Client: Which surface of the target does the binder cover?

Consultant: Mostly loops, including one long stretch and the N-terminal segment, with some neighbouring strand and helix residues. The target is a thioredoxin domain-containing protein from Chloroflexota, possibly just one domain of it. Every structure and binding verdict here is computed, not measured.

Client: Here is the target sequence: MGIKSKTDLYLPEFNFQNQNGVYISDSDFSSKLVLVTFMYTNCKTECPAALNELKNFEKIRNEYNDELNIIIFSIDPVNDTQLQVKNLLNKYELNNSLDYLIADKYDLKVIWEHFYVPVAYVQSKSLKDNLILHSIPAYLISNQNKFTLIYTEFDIDSIKVDIKNILN

And here is the starting 84-residue minibinder: MERLLRLAKEWFEKKGSTNIREKEEGELIIFTGVKQNKEGDITGMAEMVVVFDEEADDYEVVEAANVHESHTNLTLDELEEVIQ

Modelled complex:
């Protein structure tokens, strides 16, 4: 279901704060399976749907007893404050289920480029809100086992199948 | 709509993207494409977001971007110029 990467598209080096102010680094996941995706708090389009799907995902994470971790990298460092991120995650009951990582623009841009995520801020007279990313890619990464599965859109059913196949 | 679809295809192809997908979300028309090398590995992604501009009676390309470049708020004539 996911597309296996044939390049070194692994979890890159980072050390960023999560929604609770805790520093999270790539080394925290060196022996774990990690689902990586991208969001921003002012996203009114595809992010609510993905967050609802992640809410249903918690059962699978509990089944695997912390072998699976979820990381969201911010794509709107200007507006994604710790408080706004925490409020968003609490609305979906996800505050204790994943790490939503916040950093300055320059540090986050390295992550976006590593994962091929285009980020642009747009003001359109035809739209009510500013527009950033509309397609939410995801990456299922095992640095330990040297593989990455790429999902060009957030497809929770495909991700669930692949996780079960990997962690069975 | 015919001109939009042709120009979108041309833009993605110029950037080396294949497997172009289209979806509608509310007022938006969203095109996505992936860049693949000869071995089929994904080496890039690109996005184009479009909305109908009622004042202009034509489409606005709100965003056409990959990690290397970003174009915003283009008319279809301006998109055609970018493709060249």
């Amino acid at each position: 279901m996911g597309i296996k990467s044939k390049t070194d598209l692994y979890l890159p080096e980072f050390n960023f704060q999560n929604q609770n102010g805790v520093y999270i680094s790539d080394s925290d996941f060196s022996s774990k399976l990690v689902l990586v995706t991208f969001m921003y708090t002012n996203c009114k389009t595809e992010c609510p749907a993905a967050l609802n799907e992640l809410k249903n995902f918690e059962k699978i994470r509990n089944e695997y007893n912390d072998e699976l971790n979820i990381i969201i990298f911010s794509i709107d460092p200007v507006n994604d404050t710790q408080l706004q991120v925490k409020n968003l995650l609490n609305k979906y009951e996800l505050n204790n289920s994943l790490d939503y990582l916040i950093a300055d623009k320059y540090d986050l841009k390295v992550i976006w480029e590593h994962f091929y995520v285009p980020v642009a801020y747009v003001q359109s007279k035809s739209l009510k809100d500013n527009l950033i990313l509309h397609s939410i890619p995801a990456y299922l990464i095992s640095n330990q086992n040297k593989f990455t599965l790429i999902y060009t859109e957030f497809d929770i059913d495909s991700i669930k199948v692949d996780i079960k196949n990997i962690l069975n | 709509m015919e001109r939009l679809l042709r120009l979108a295809k041309e833009w993605f192809e110029k950037k080396g993207s294949t497997n172009i997908r289209e979806k509608e979300e509310g007022e938006l028309i969203i095109f996505t494409g992936v860049k693949q090398n000869k071995e089929g590995d994904i080496t890039g992604m690109a996005e184009m977001v479009v909305v109908f501009d009622e004042e202009a009676d034509d489409y606005e390309v709100v965003e056409a971007a990959n990690v290397h470049e970003s174009h915003t708020n283009l008319t279809l004539d301006e998109l055609e110029e970018v493709i060249q």

How do they meet?

Consultant: The binder lays its strands against the long loop. Binder E47 hydrogen bonds to the backbone of target H134 and S135, and binder E60 to target S124 and S126. Binder I42 rests against target I3 and I150. Each design makes changes to the template, meaning the best binder so far.

Client: What happens with I42M and E47D?

Consultant: Predicted binding is weaker, so the starting design remains the template. The variant has no reliable pose, leaving its contacts unknown. Aspartate may be too short to reach the target backbone from strand 3, and flexible methionine may fit less snugly than the loop's isoleucine.

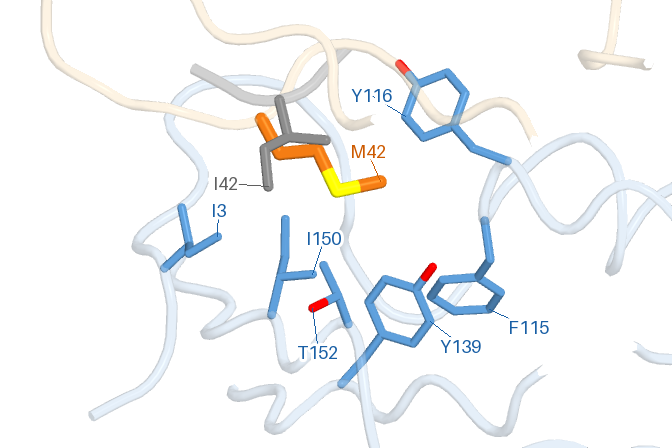
Binder change I42M near target I3, Y116 and I150, with the old side chain gray, the new one orange and target residues blue. Each close-up shows one of several predicted models, with close polar atoms joined by dashes; only those that persist from model to model count as bonds in the text.

Client: And V62M with N66V?

Consultant: This design comes out behind in the prediction. In the template, binder V62 on strand 4 nestles among target V122, S124, L127 and L131, while binder N66 only grazes target P118. Methionine might crowd the valine's site, but the new pose is too uncertain to tell.

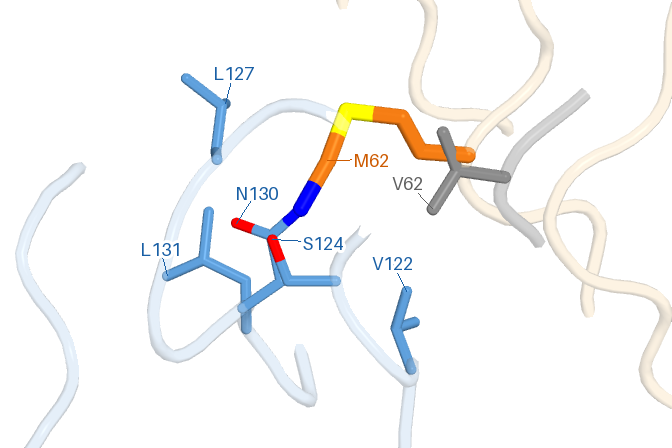
Binder change V62M among target V122, S124, L127 and L131.

Client: How about E63K and V67S?

Consultant: Predicted affinity is much higher, and this becomes the template. On strand 4, binder E63 simply lies against target A120 and V122. Lysine keeps the A120 contact and hydrogen bonds to the backbone of target P118 and I132, plausibly because its amine can donate to carbonyls as a carboxylate cannot. Binder S67 touches target Y116 as valine does, and binder A65 and S70 gain contacts. The lysine is the likelier cause, though neither change is isolated.

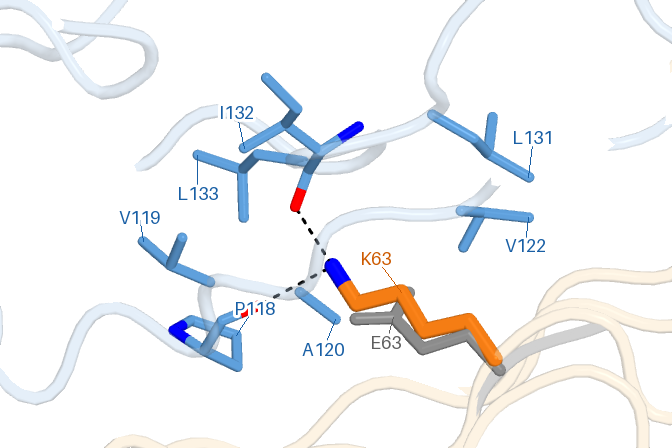
Binder change E63K beside target P118, A120 and I132.

Client: What do M45R and N66I do?

Consultant: They are predicted to destabilize the complex greatly. Binder M45 on strand 3 sits among target Y116, P137, Y139 and T152. Arginine adds hydrogen bonds to target S135 and T152, but loses Y139 and brings charge into a largely nonpolar patch. Binder I66 finds no lasting partner, and binder E47 loses its bond to the target H134 backbone, which may add to the cost.

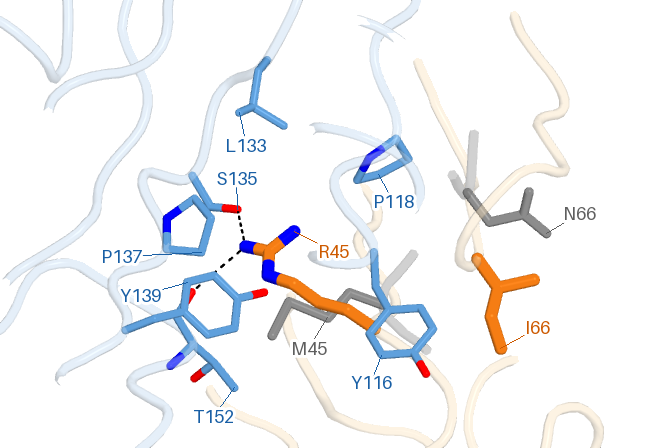
Binder changes M45R and N66I with target Y116, P118, S135, P137 and T152.

Client: What about T43V with N73G?

Consultant: The design is predicted to bind better, and both changes are carried forward. Binder position 43 only brushes target T7 and Y116 before and after, and position 73 stays at the fringe near target Q123, so local contacts explain little. The benefit may be indirect, since binder E60 gains hydrogen bonds to the backbone of target K125 and S126.

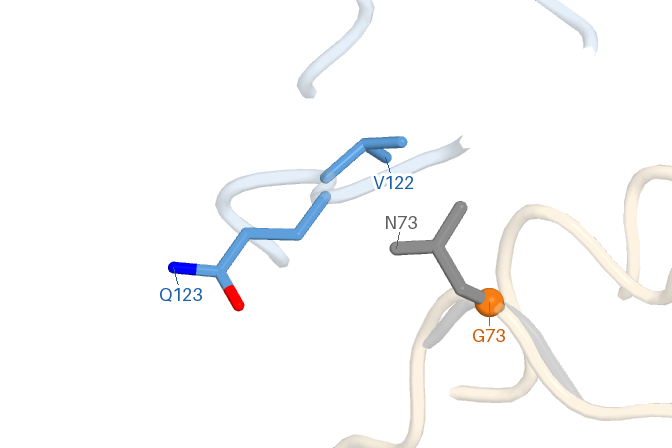
Binder change N73G next to target V122 and Q123.

Client: And L28Y with E60Y?

Consultant: Predicted binding is far weaker. On strand 2, binder Y28 trades target L127 for L131 and H134. Binder Y60 loses all the glutamate's hydrogen bonds to target S124, K125 and S126, and neighbouring binder V62 loses contacts too. That turn of the target seems to suit a carboxylate, which can accept bonds from both hydroxyls and backbone amides.

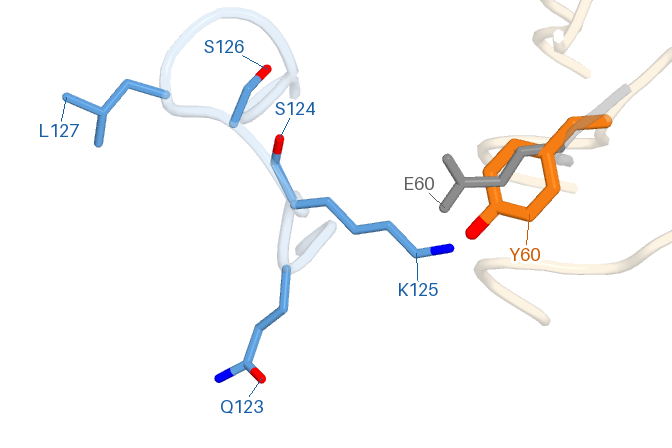
Binder change E60Y facing target S124, K125 and S126.

Client: How do E25I and A65N fare?

Consultant: They come out far behind in the prediction. Isoleucine on strand 1 removes a negative charge near target E46 and leans on target T45 and E46, but gives up a hydrogen bond to target H134. Binder A65 fits against target P118, whereas asparagine hardly meets it, and binder K63 slips off target A120. Those losses may outweigh any relief from repulsion.

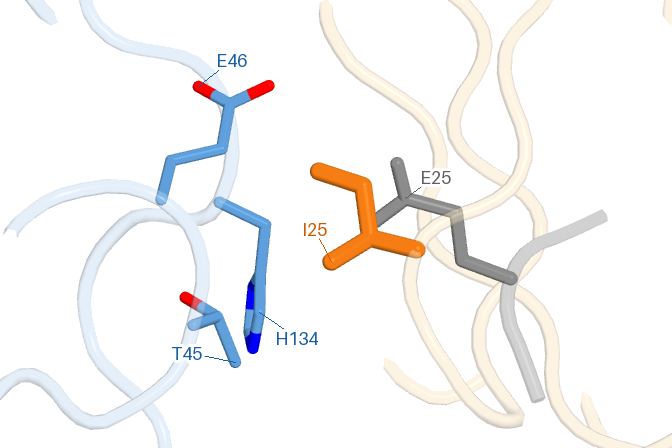
Binder change E25I near target T45, E46 and H134.

Client: What follows from I30L and E47V?

Consultant: Predicted affinity is much lower, and no dependable pose emerges. Both original residues lie against target H134. Valine's side chain cannot replace the glutamate's hydrogen bonds to the target backbone, a likely cost, although leucine's different branching on strand 2 could also matter.

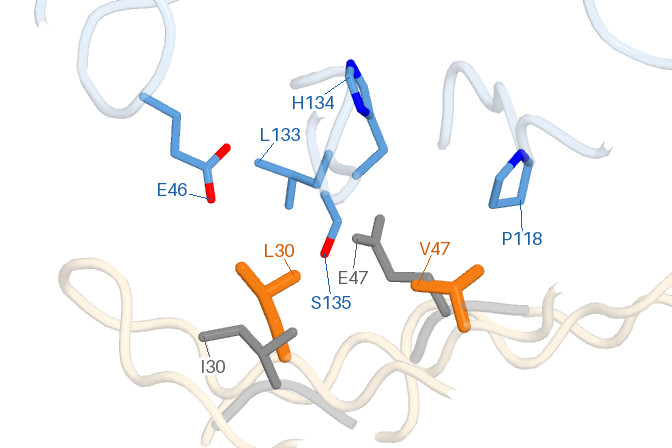
Binder changes E47V and I30L around target H134 and S135.

Client: And I42K with A46K?

Consultant: This design is predicted to bind far worse. Its placement is uncertain, but in the template binder I42 meets the hydrophobic target residues I3 and I150, and binder A46 skims target P118. Long, charged lysines probably suit such nonpolar surroundings poorly.

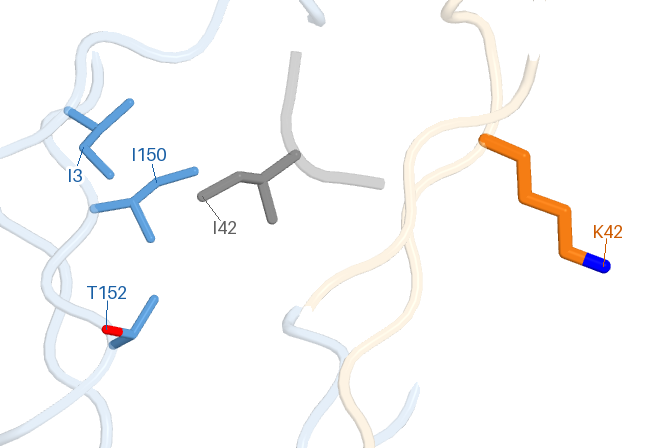
Binder change I42K, laid onto the template's pose, near target I3, I150 and T152.

Client: What about R21M and T72V?

Consultant: Predicted binding is essentially unchanged, so the template stays. Methionine on strand 1 drops the arginine's salt bridge to target E153, while valine on strand 5 touches target V122 just as the similarly shaped threonine does. The salt bridge appears dispensable here.

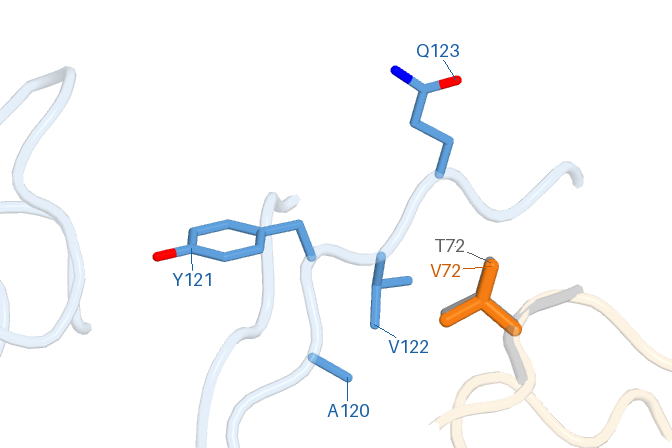
Binder change T72V beside target V122.

Client: How does E25H with E60L do?

Consultant: It falls far behind in the prediction. Binder H25 touches target T45 in place of bonding to target H134. Leucine at binder position 60 has no polar tip and loses hold of target S124 through S126, again suggesting that those hydrogen bonds matter.

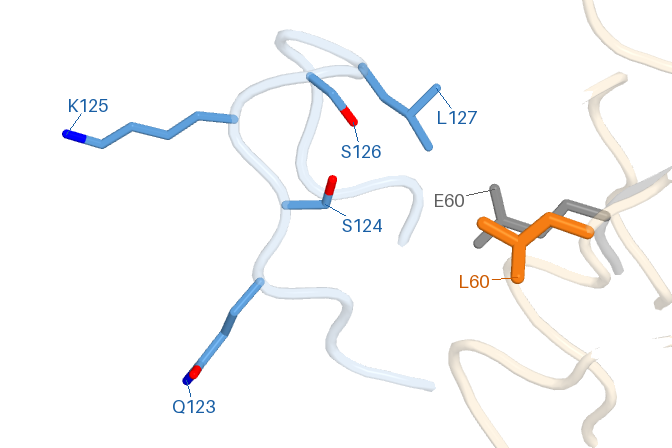
Binder change E60L by target S124, K125 and S126.

Client: And E25N with E47K?

Consultant: The pair is predicted to destabilize the complex severely, with no trustworthy pose to inspect. Both template glutamates hydrogen bond to target H134. Lysine's amine cannot accept bonds from backbone amides, which may be the larger problem.

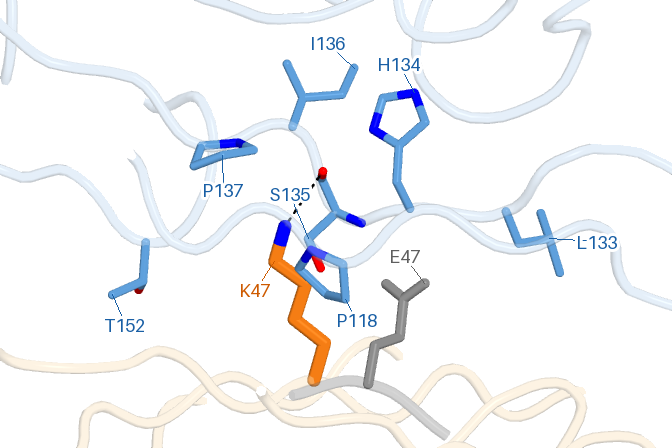
Binder change E47K near target P118, H134 and S135.

Client: What if the changes are E25K and E47Q?

Consultant: Predicted binding is much weaker. Binder K25 turns the repulsion with target E46 into a salt bridge, though it no longer bonds to target H134. Binder Q47 keeps the backbone bond to target H134 but loses the one to S135. Glutamine swaps an accepting oxygen for a donor group, so the site may need the whole carboxylate.

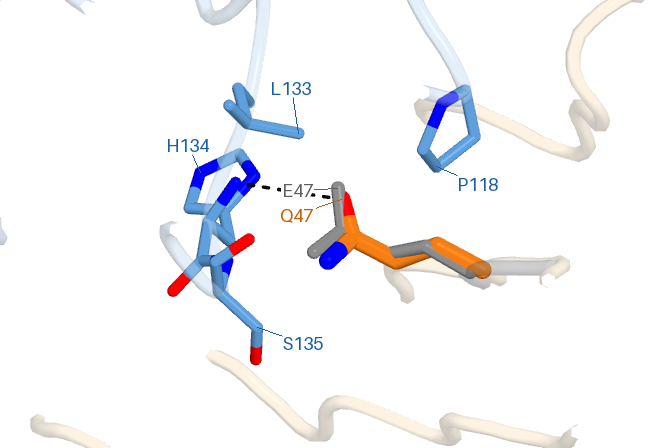
Binder change E47Q against target P118, H134 and S135.

Client: What do S17F and D41F bring?

Consultant: This design comes out ahead in the prediction and becomes the template. Both positions lie in binder loops, and 17 has no lasting target contact either way. Phenylalanine at 41 exchanges the aspartate's hydrogen bonds to the backbone of target K6 and T7 for packing against those residues. Binder R21 and V34 also settle against target I3, and R21 bonds to the target M1 backbone. A closer fit to the target's N-terminus may explain the gain.

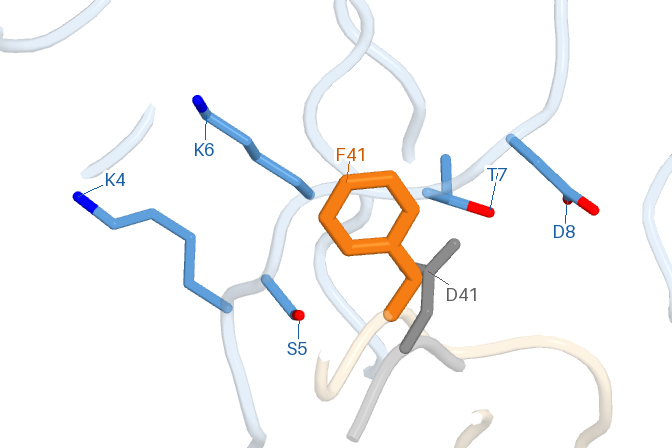
Binder change D41F alongside target S5, K6 and T7.

Client: How about R21Y and E47K?

Consultant: Predicted affinity is far lower. Binder Y21 swaps backbone bonds at target M1 and G2 for hydrogen bonds to target T152 and E153. Binder K47 forms a salt bridge with target E153 and still bonds to target S135, but loses the backbone bonds to H134 and S135. The new polar contacts apparently fail to compensate.

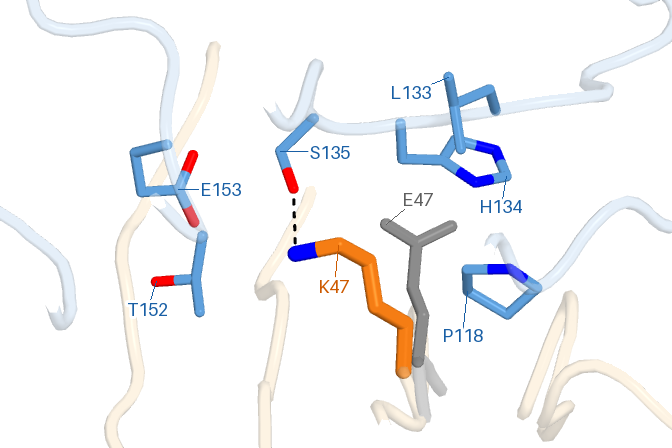
Binder change E47K with target H134, S135 and E153.

Client: And E47D with E60I?

Consultant: That design is predicted to bind much worse. Binder D47 touches target P118 but no longer bonds to target H134 or S135, suggesting that charge without reach is insufficient. Binder I60 also lets go of target S124 and S126, so both polar anchors disappear together.

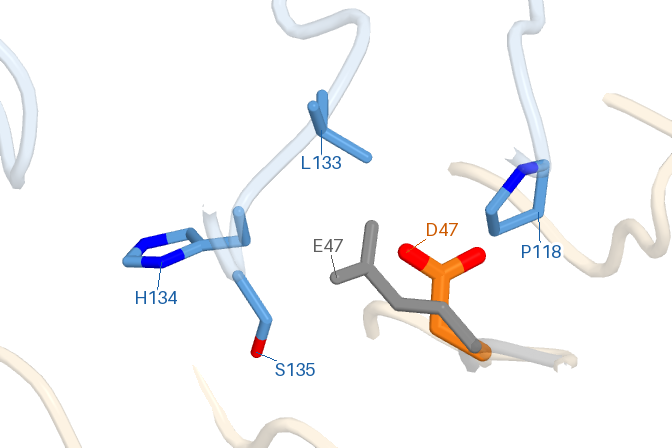
Binder change E47D near target P118, H134 and S135.

Client: What happens with I42F and D53E?

Consultant: Predicted binding is weaker. Binder F42 keeps target I150 but shifts from target I3 and S5 to L9 and Y116, and its loop loses backbone hydrogen bonds to target S5, K6 and T7. The ring may be too bulky there. On strand 3, binder E53 loses the aspartate's salt bridge to target K125 and merely grazes S126.

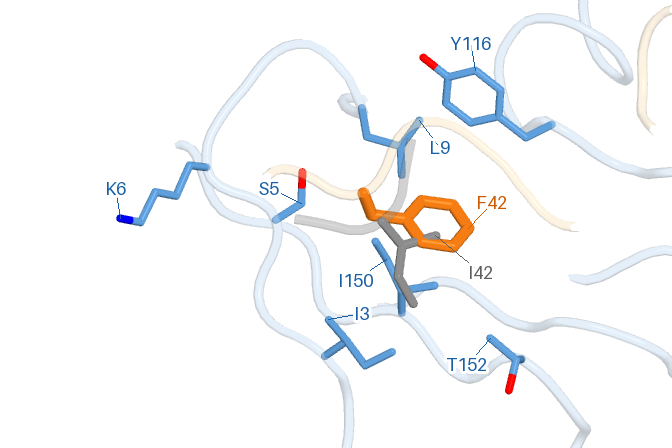
Binder change I42F among target I3, L9, Y116 and I150.

Client: Which design is best overall?

Consultant: The one carrying E63K, V67S, T43V, N73G, S17F and D41F, which is predicted to bind far better than the start, with a confidently modelled interface.

Its sequence is: MERLLRLAKEWFEKKGFTNIREKEEGELIIFTGVKQNKEGFIVGMAEMVVVFDEEADDYEVVKAANSHESHTGLTLDELEEVIQ

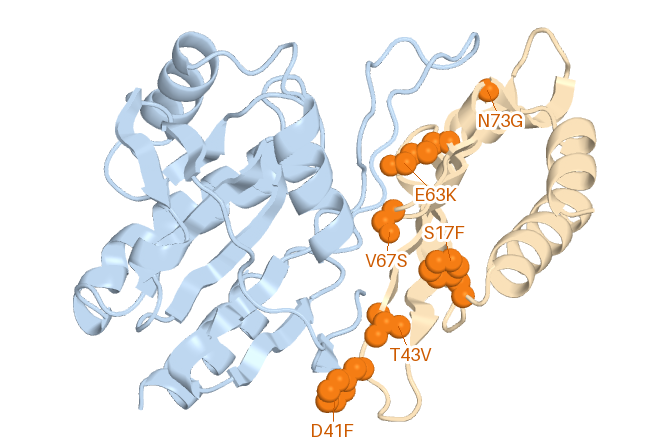
The whole final complex, with the target pale blue, the binder pale orange and side chains that differ from the start as orange spheres.

Client: So what does this target want from a binder?

Consultant: The changes come in pairs, so individual preferences are inferences. The predictions favor glutamate at binder 47 for the backbone of target H134 and S135, glutamate at binder 60 for target S124 and S126, and lysine at binder 63 for the backbone of target P118 and I132.

Around those anchors they favor well-fitted nonpolar side chains: binder I42 against target I3 and I150, binder M45 against target Y116 and P137, compact binder V62 and A65 along the long loop, and perhaps binder F41 against target K6 and T7.

They disfavor shortening, neutralizing or reversing the charge of binder E47, making binder position 60 hydrophobic, and putting charge or extra bulk at binder 42 and 45. In these predictions, a new salt bridge does not make up for lost hydrogen bonds to the target's loop backbone.